# A helical minibinder against an OmpR/PhoB-type domain

The starting design is a 64-residue minibinder that rests its second and third helices on an OmpR/PhoB-type domain-containing protein from Alphaproteobacteria.

Target: MQMQANIVASGEAGRAGCCPHCGRSAETVIKRGAIVVTSDPLEILWNGRPVPLSPTEAHVFRTIAIRGRATYAAIDAALEAFGSNPATRPVVMMRIRRKFASVGCSDPFIRLGQHGVRLHIEADANGSTATVIGMGIDQVRIS

Starting design: NRVDRIARRYRKAVEKVVEKYSSRTEKEKEVEKIYLSLLKELSGDSELLKKVMSEISEITYEKI

Here is the predicted structure of the unmutated complex.
């Protein structure tokens, strides 16, 4: 019994990309149709093309991508946590949009009235709009 | 009042950009300049910034 407690948890989900020091998946991938967000490094791709986001912009985009949507309050909190002024949110959002446009995505966001945005999910090269998230974050929210 | 005047000034500036440019990308670049200039103007007055922030953000999203 104690041998299982002492050995590397090889039976745990997502183990191929896990950090051996902290146990967190360093390579957790969020895929929502044509959009891919990687971890460590944090990169955003659209239809396999890197989107040239700044570190701040990538952090904000990942915040939205985790659940497929975010309120403006959640985006403001993410900016503040990253050390950025939340008042810049509209500028950060406009810059994200322009950078997605530069790789062929006309608009990665759909407004949810005055409260926030959800991702505009386009089909990938295989025609799929499916969501795939490592530890099942999508399963917790979809019910 | 001062908050209303700032918001109206911002709205008029954004409306001029929307009238001048047809491309969303060009509109956004020009609105970004106006927005950042306003943030710089208000940077020394956090109470005033707090009071106008919601309104100028909504104007931005409405027009772009």
């Amino acid at each position: 019994m104690q041998m299982q407690a002492n050995i590397v948890a090889s039976g745990e989900a997502g183990r191929a990309g896990c950090c051996p020091h902290c146990g967190r998946s360093a390579e957790t991938v969020i895929k929502r149709g044509a959009i891919v967000v990687t971890s460590d490094p944090l990169e955003i791709l659209w239809n396999g093309r890197p989107v040239p986001l700044s570190p701040t912009e990538a952090h904000v985009f990942r915040t939205i991508a985790i659940r497929g949507r975010a309120t403006y309050a959640a985006i403001d909190a993410a900016l503040e946590a990253f050390g950025s002024n939340p008042a810049t949110r509209p500028v950060v959002m406009m810059r994200i949009r322009r950078k997605f446009a530069s790789v062929g995505c006309s608009d990665p966001f759909i407004r949810l009235g005055q409260h926030g945005v959800r991702l505009h999910i386009e089909a990938d090269a295989n025609g799929s709009t499916a969501t795939v998230i490592g530890m099942g974050i999508d399963q917790v929210r979809i019910s | 009042n001062r908050v209303d005047r700032i918001a109206r000034r911002y709205r008029k500036a954004v409306e001029k950009v929307v009238e001048k440019y047809s491309s969303r990308t060009e509109k956004e670049k020009e609105v970004e300049k106006i927005y950042l200039s306003l943030l710089k103007e208000l940077s020394g007055d956090s109470e005033l910034l707090k009071k106008v922030m919601s309104e100028i953000s909504e104007i931005t999203y409405e027009k772009i």

The binder covers the target's nonpolar Pro90, Val91 and Met94, while its glutamates pair with surrounding arginines. Below, residues numbered up to 64 are the binder's, and higher numbers are the target's. All structures and binding outcomes here are computed, not measured. Each step modifies the reference, the best design so far.

## Charged contacts on helices 2 and 3

Step 1. Arg24 pairs with Asp107, Glu32 with Arg95 and Arg98, and Leu39 touches Ala87 and Thr88. Would the R24Q, E32P, L39E variant bind less well than the reference?

Result: Yes, far less well, by prediction. No reliable pose emerges. Proline probably disrupts helix 2 besides removing its salt bridges, though all three substitutions could contribute.

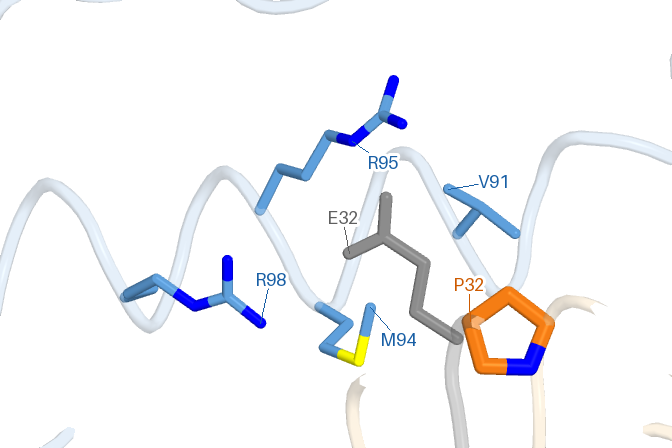
E32P near the target's Arg95 and Arg98, with the old side chain gray, the new one orange and target residues blue. Dashes in these pictures mark polar contacts in a single prediction; the text follows the consensus of the predictions, so the two can differ.

Step 2. Ile6 makes no lasting target contact, while Glu58 pairs with Arg111 and touches Gln114. How do I6L and E58D affect recognition?

Result: Predicted recognition suffers greatly. Asp58 loses contact, and Thr60 and Tyr61 lose some of theirs. Aspartate keeps the charge but may be too short; an indirect effect of Leu6 remains possible.

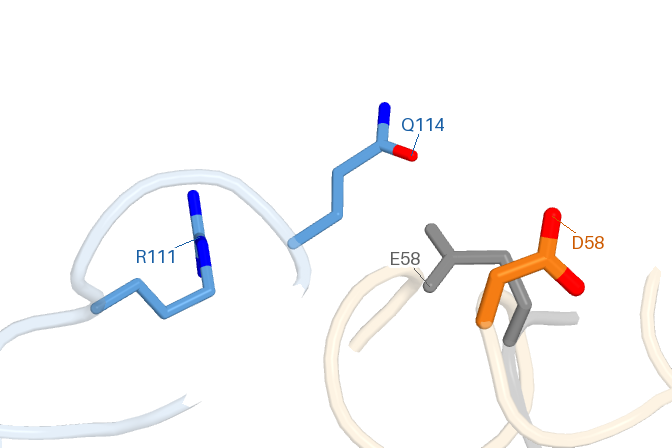
E58D with the target's Arg111 and Gln114.

Step 3. Arg24 pairs with Asp107, Thr25 touches Arg98, and Glu28 lies against Met94 and Arg98 while pairing with Arg97. Does the R24Q, T25Y, E28L variant hold on more tightly?

Result: Seemingly not; its modelled grip loosens sharply. Tyr25 and Leu28 retain packing and Gln24 hydrogen-bonds to the Ser106 backbone, but both salt bridges go. Lys29, Glu32 and Tyr35 also lose contacts, suggesting helix 2 sits less snugly.

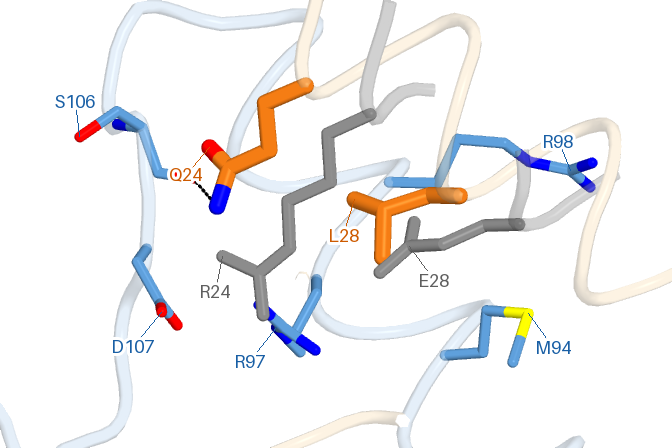
E28L and R24Q with the target's Met94, Arg97, Ser106 and Asp107.

## The middle of helix 2

Step 4. Glu32 pairs with Arg95 and Arg98, and Glu58 with Arg111. Tyr35 covers Pro90 and Val91 and hydrogen-bonds to the Ala87 backbone. Do E32D, Y35N and E58H weaken or strengthen binding?

Result: They greatly weaken predicted binding, leaving the pose uncertain. The shorter side chains at 32 and 35 may not reach their partners.

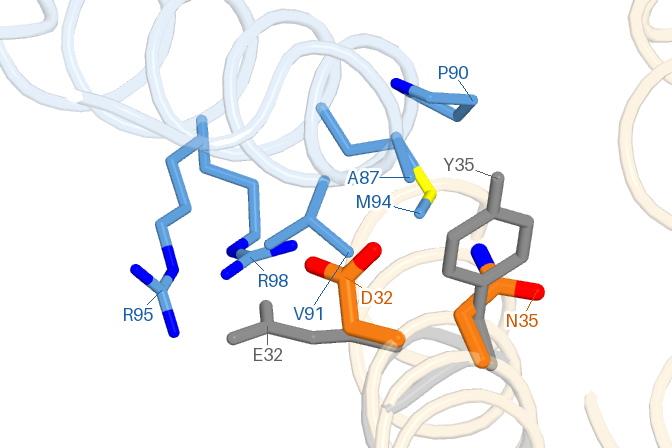
E32D and Y35N overlaid on the reference pose, near the target's Pro90, Val91 and Arg95.

Step 5. Glu28 and Glu32 pair with Arg97, Arg95 and Arg98. What's the verdict on E28W with E32W?

Result: Unfavorable, with much weaker predicted binding and no settled pose. Two bulky rings probably crowd the interface while leaving the arginines without acidic partners.

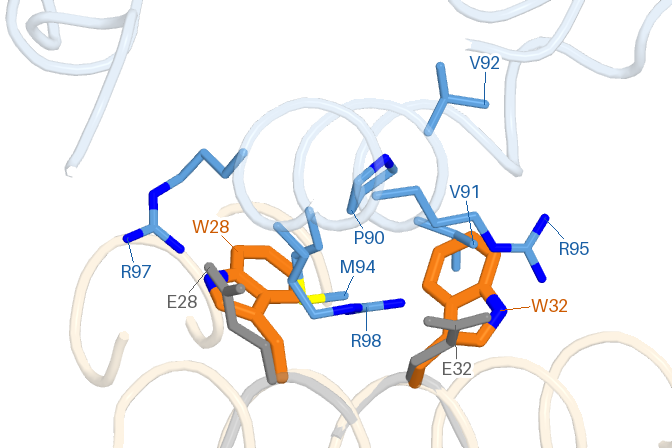
E32W and E28W overlaid on the reference pose, near the target's Met94, Arg95 and Arg97.

Step 6. Glu58 pairs with Arg111, apart from the arginines that Glu28 and Glu32 engage. Would the E28W, E32W, E58H variant bind less well than the reference?

Result: Yes, far less well in the model, again without a dependable pose. Histidine does not rescue the tryptophans and removes another acid.

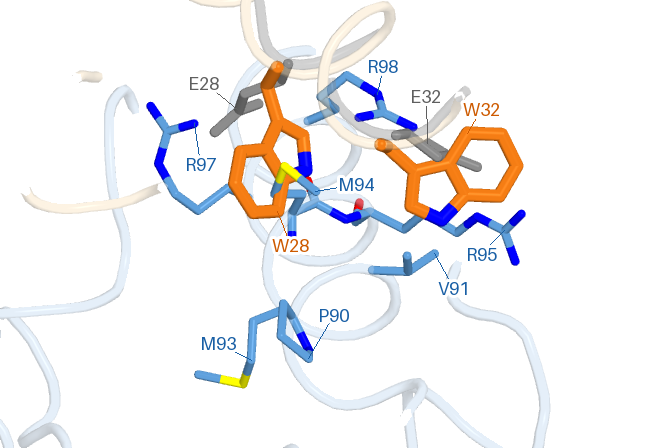
E32W and E28W overlaid on the reference pose, near the target's Val91, Met94 and Arg98.

Step 7. Arg24 reaches Asp107, and Glu32 touches Val91 alongside its two salt bridges. How do R24Y and E32I affect recognition?

Result: Predicted recognition suffers badly, and the binder's placement is unclear. Isoleucine could suit Val91, but neither new side chain can replace the lost charge pairs.

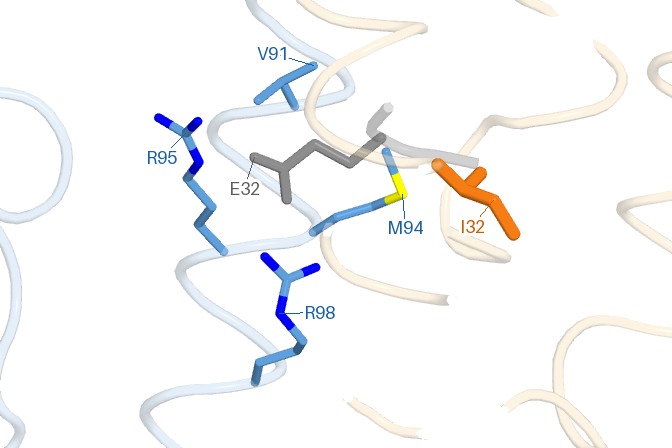
E32I overlaid on the reference pose, near the target's Val91, Arg95 and Arg98.

## Helix 3 and its neighbors

Step 8. Leu36 touches Val91, Met53 touches Ala87 and Pro90, and Glu58 pairs with Arg111. Does the L36W, M53Y, E58N variant hold on more tightly?

Result: Seemingly not; its computed grip is far looser. Trp36 adds Thr88 and Tyr53 hydrogen-bonds to Asp76, Arg89 and the Pro86 backbone, but Asn58 only grazes Gln114. The gains may not offset losing the Arg111 pairing.

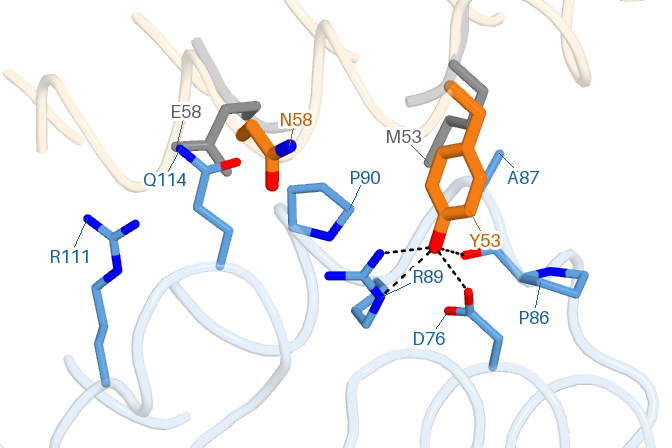
M53Y and E58N with the target's Asp76, Arg89 and Arg111.

Step 9. Leu49 brushes Ala87, and Ser57 brushes Arg89 and Pro90. Tyr61 lies against Tyr72, Pro90 and Arg111 and hydrogen-bonds to Arg89. Do L49P, S57F and Y61S weaken or strengthen binding?

Result: Predicted binding weakens greatly, with no trustworthy pose. Proline may distort helix 3, phenylalanine may crowd it, and serine has little reach.

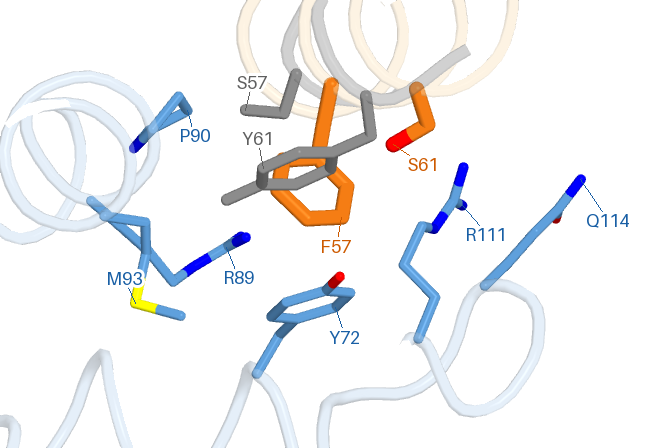
Y61S and S57F overlaid on the reference pose, near the target's Tyr72, Arg89 and Pro90.

Step 10. Glu28 pairs with Arg97 beside Met94, and Tyr61 touches Tyr72, Arg89, Pro90 and Arg111. What's the verdict on E28M with Y61E?

Result: Favorable, with stronger predicted binding; this becomes the reference. Met28 lies against Met94, Arg97 and Arg98. Glu61 still touches Tyr72 and Arg111 and takes over the Arg97 salt bridge. Moving the acid plausibly frees position 28 for nonpolar packing, though neither substitution is tested alone.

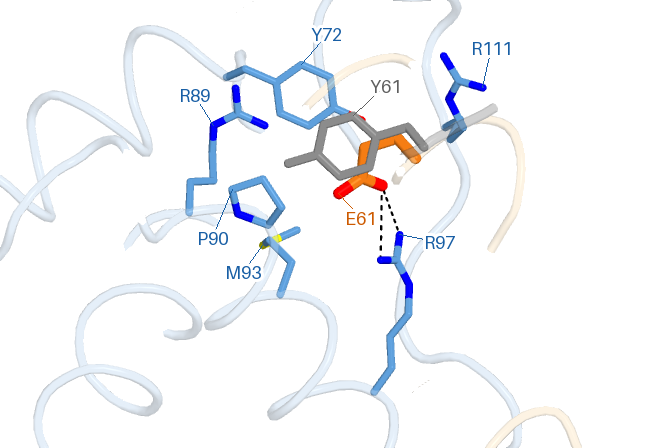
Y61E with the target's Tyr72, Arg97 and Arg111.

Step 11. Glu32 pairs with Arg95 and Arg98, Leu36 touches Val91, and Glu61 pairs with Arg97. Would the E32Q, L36Y, E61P variant bind less well than the reference?

Result: Yes, it is predicted to bind far less well, and no clear pose forms. Losing two acids, with proline straining helix 3, is a likely cause.

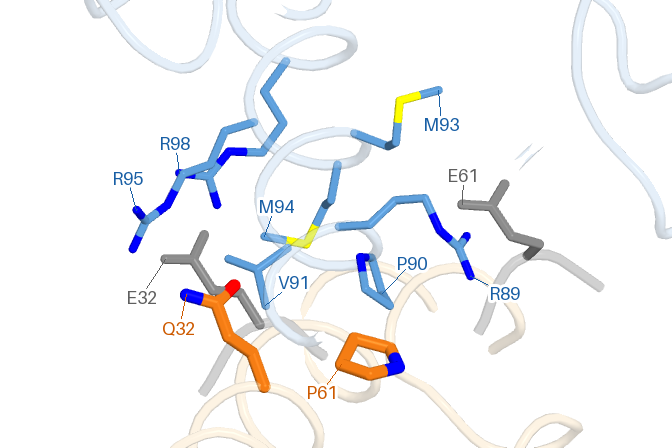
E32Q and E61P with the target's Arg89, Arg95 and Arg98.

Step 12. Leu39 touches Ala87, Ser57 skims Arg89 and Pro90, and Glu58 pairs with Arg111. How do L39K, S57R and E58N affect recognition?

Result: Modelled recognition suffers severely, and the pose is unresolved. Added positive charge and a lost acid probably suit this arginine-rich surface poorly.

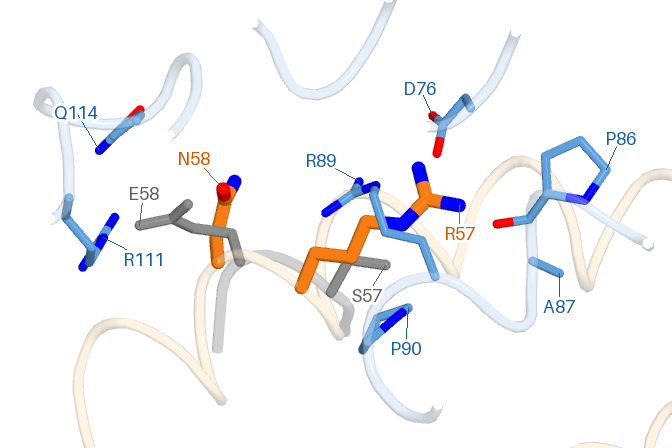
S57R and E58N overlaid on the reference pose, near the target's Arg89 and Arg111.

Step 13. Thr25 touches Arg98, while Glu58 and Glu61 pair with Arg111 and Arg97. Does the T25V, E58K, E61Y variant hold on more tightly?

Result: Seemingly not; its predicted grip loosens greatly. Val25 keeps Arg98, Lys58 touches Gln114, and Tyr61 lies against Arg97 and Arg111. Both salt bridges vanish, suggesting packing cannot make up for them.

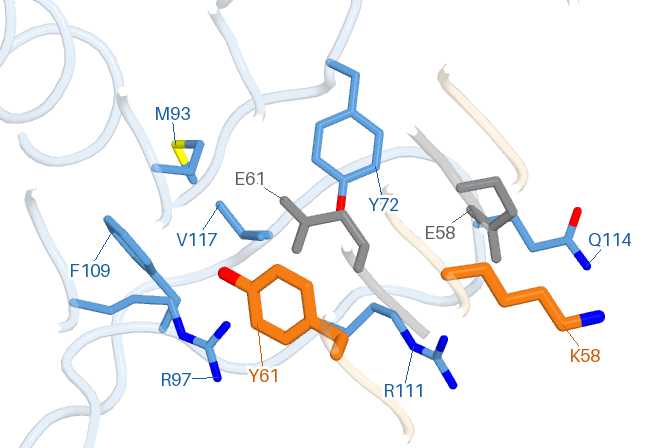
E61Y and E58K with the target's Arg97, Arg111 and Gln114.

## Around the target's Met94

Step 14. Glu19 has no lasting target contact, and the terminal Ile64 touches Met94. Do E19K and I64F weaken or strengthen binding?

Result: Neither; predicted binding is about steady, so the reference stays. Lys19 makes no stable contact. Phe64 keeps Met94 and hydrogen-bonds through its backbone to Arg97, while Glu61 trades Arg97 and Arg111 for Arg89. Gains and losses may cancel.

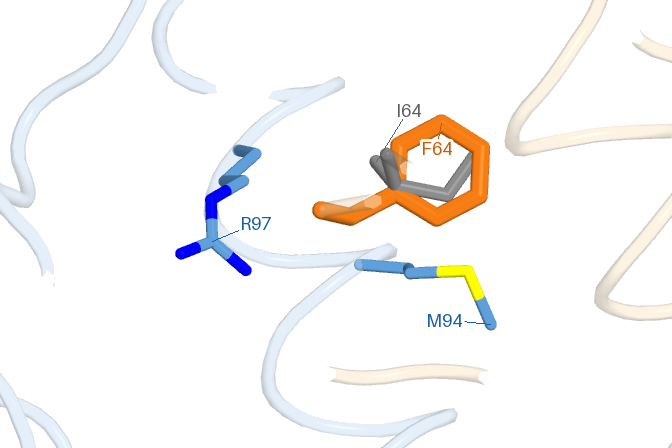
I64F with the target's Met94 and Arg97.

Step 15. Neither Glu41 nor Ile56 steadily touches the target, while Ile64 meets Met94. What's the verdict on E41K, I56A and I64F?

Result: Favorable, with stronger predicted binding, and all three carry forward. Phe64 repeats its contacts and Glu61 gains Arg89, while Leu39 and Met53 leave Ala87. Lys41 and Ala56 make no lasting contact, so the interface does not explain the advantage over step 14.

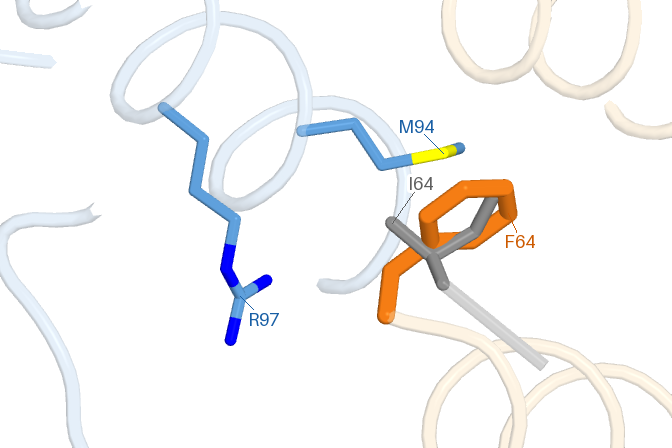
I64F beside the target's Met94 and Arg97.

Step 16. Glu32 pairs with Arg95 and Arg98, Tyr35 covers Pro90 and Val91, and Thr60 touches Pro90 and Met94. Would the E32K, Y35R, T60V variant bind less well than the reference?

Result: Yes, far less well by prediction, with no credible pose. The new positive charges are probably repelled by the target's arginines.

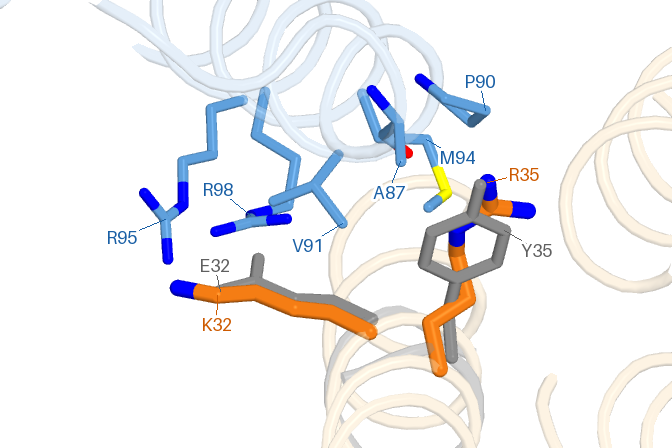
E32K and Y35R overlaid on the reference pose, near the target's Val91, Arg95 and Arg98.

## What this target wants

The best design comes from step 15 and carries E28M, E41K, I56A, Y61E and I64F. It is predicted to bind far better than the start, with a confidently modelled interface.

Final design: NRVDRIARRYRKAVEKVVEKYSSRTEKMKEVEKIYLSLLKKLSGDSELLKKVMSEASEITEEKF

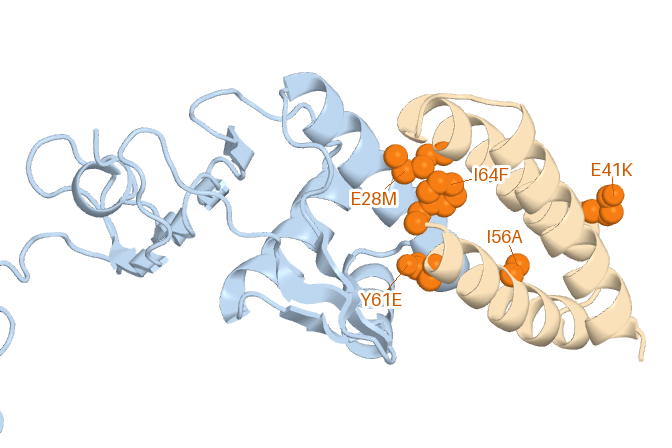
The final complex, with the target pale blue, the binder pale orange and side chains changed from the start as orange spheres.

The predictions favor nonpolar cover for the target's Pro90, Val91 and Met94, supplied by the binder's Met28, Val31, Tyr35, Leu36, Thr60 and Phe64. Tyr35 also hydrogen-bonds to the Ala87 backbone. Around that patch they favor complementary charges: Glu32 for Arg95 and Arg98, Glu61 for Arg89, and Arg24 for Asp107.

Every variant replacing Glu32 or Glu58 fares far worse, so both look worth keeping, although Glu58 is not among the final design's main contacts. Because substitutions always come in groups, these assignments are inferences. The predictions disfavor shortened or neutralized acids at those two positions, new positive charges facing the arginines, prolines within the binding helices, and paired tryptophans at 28 and 32.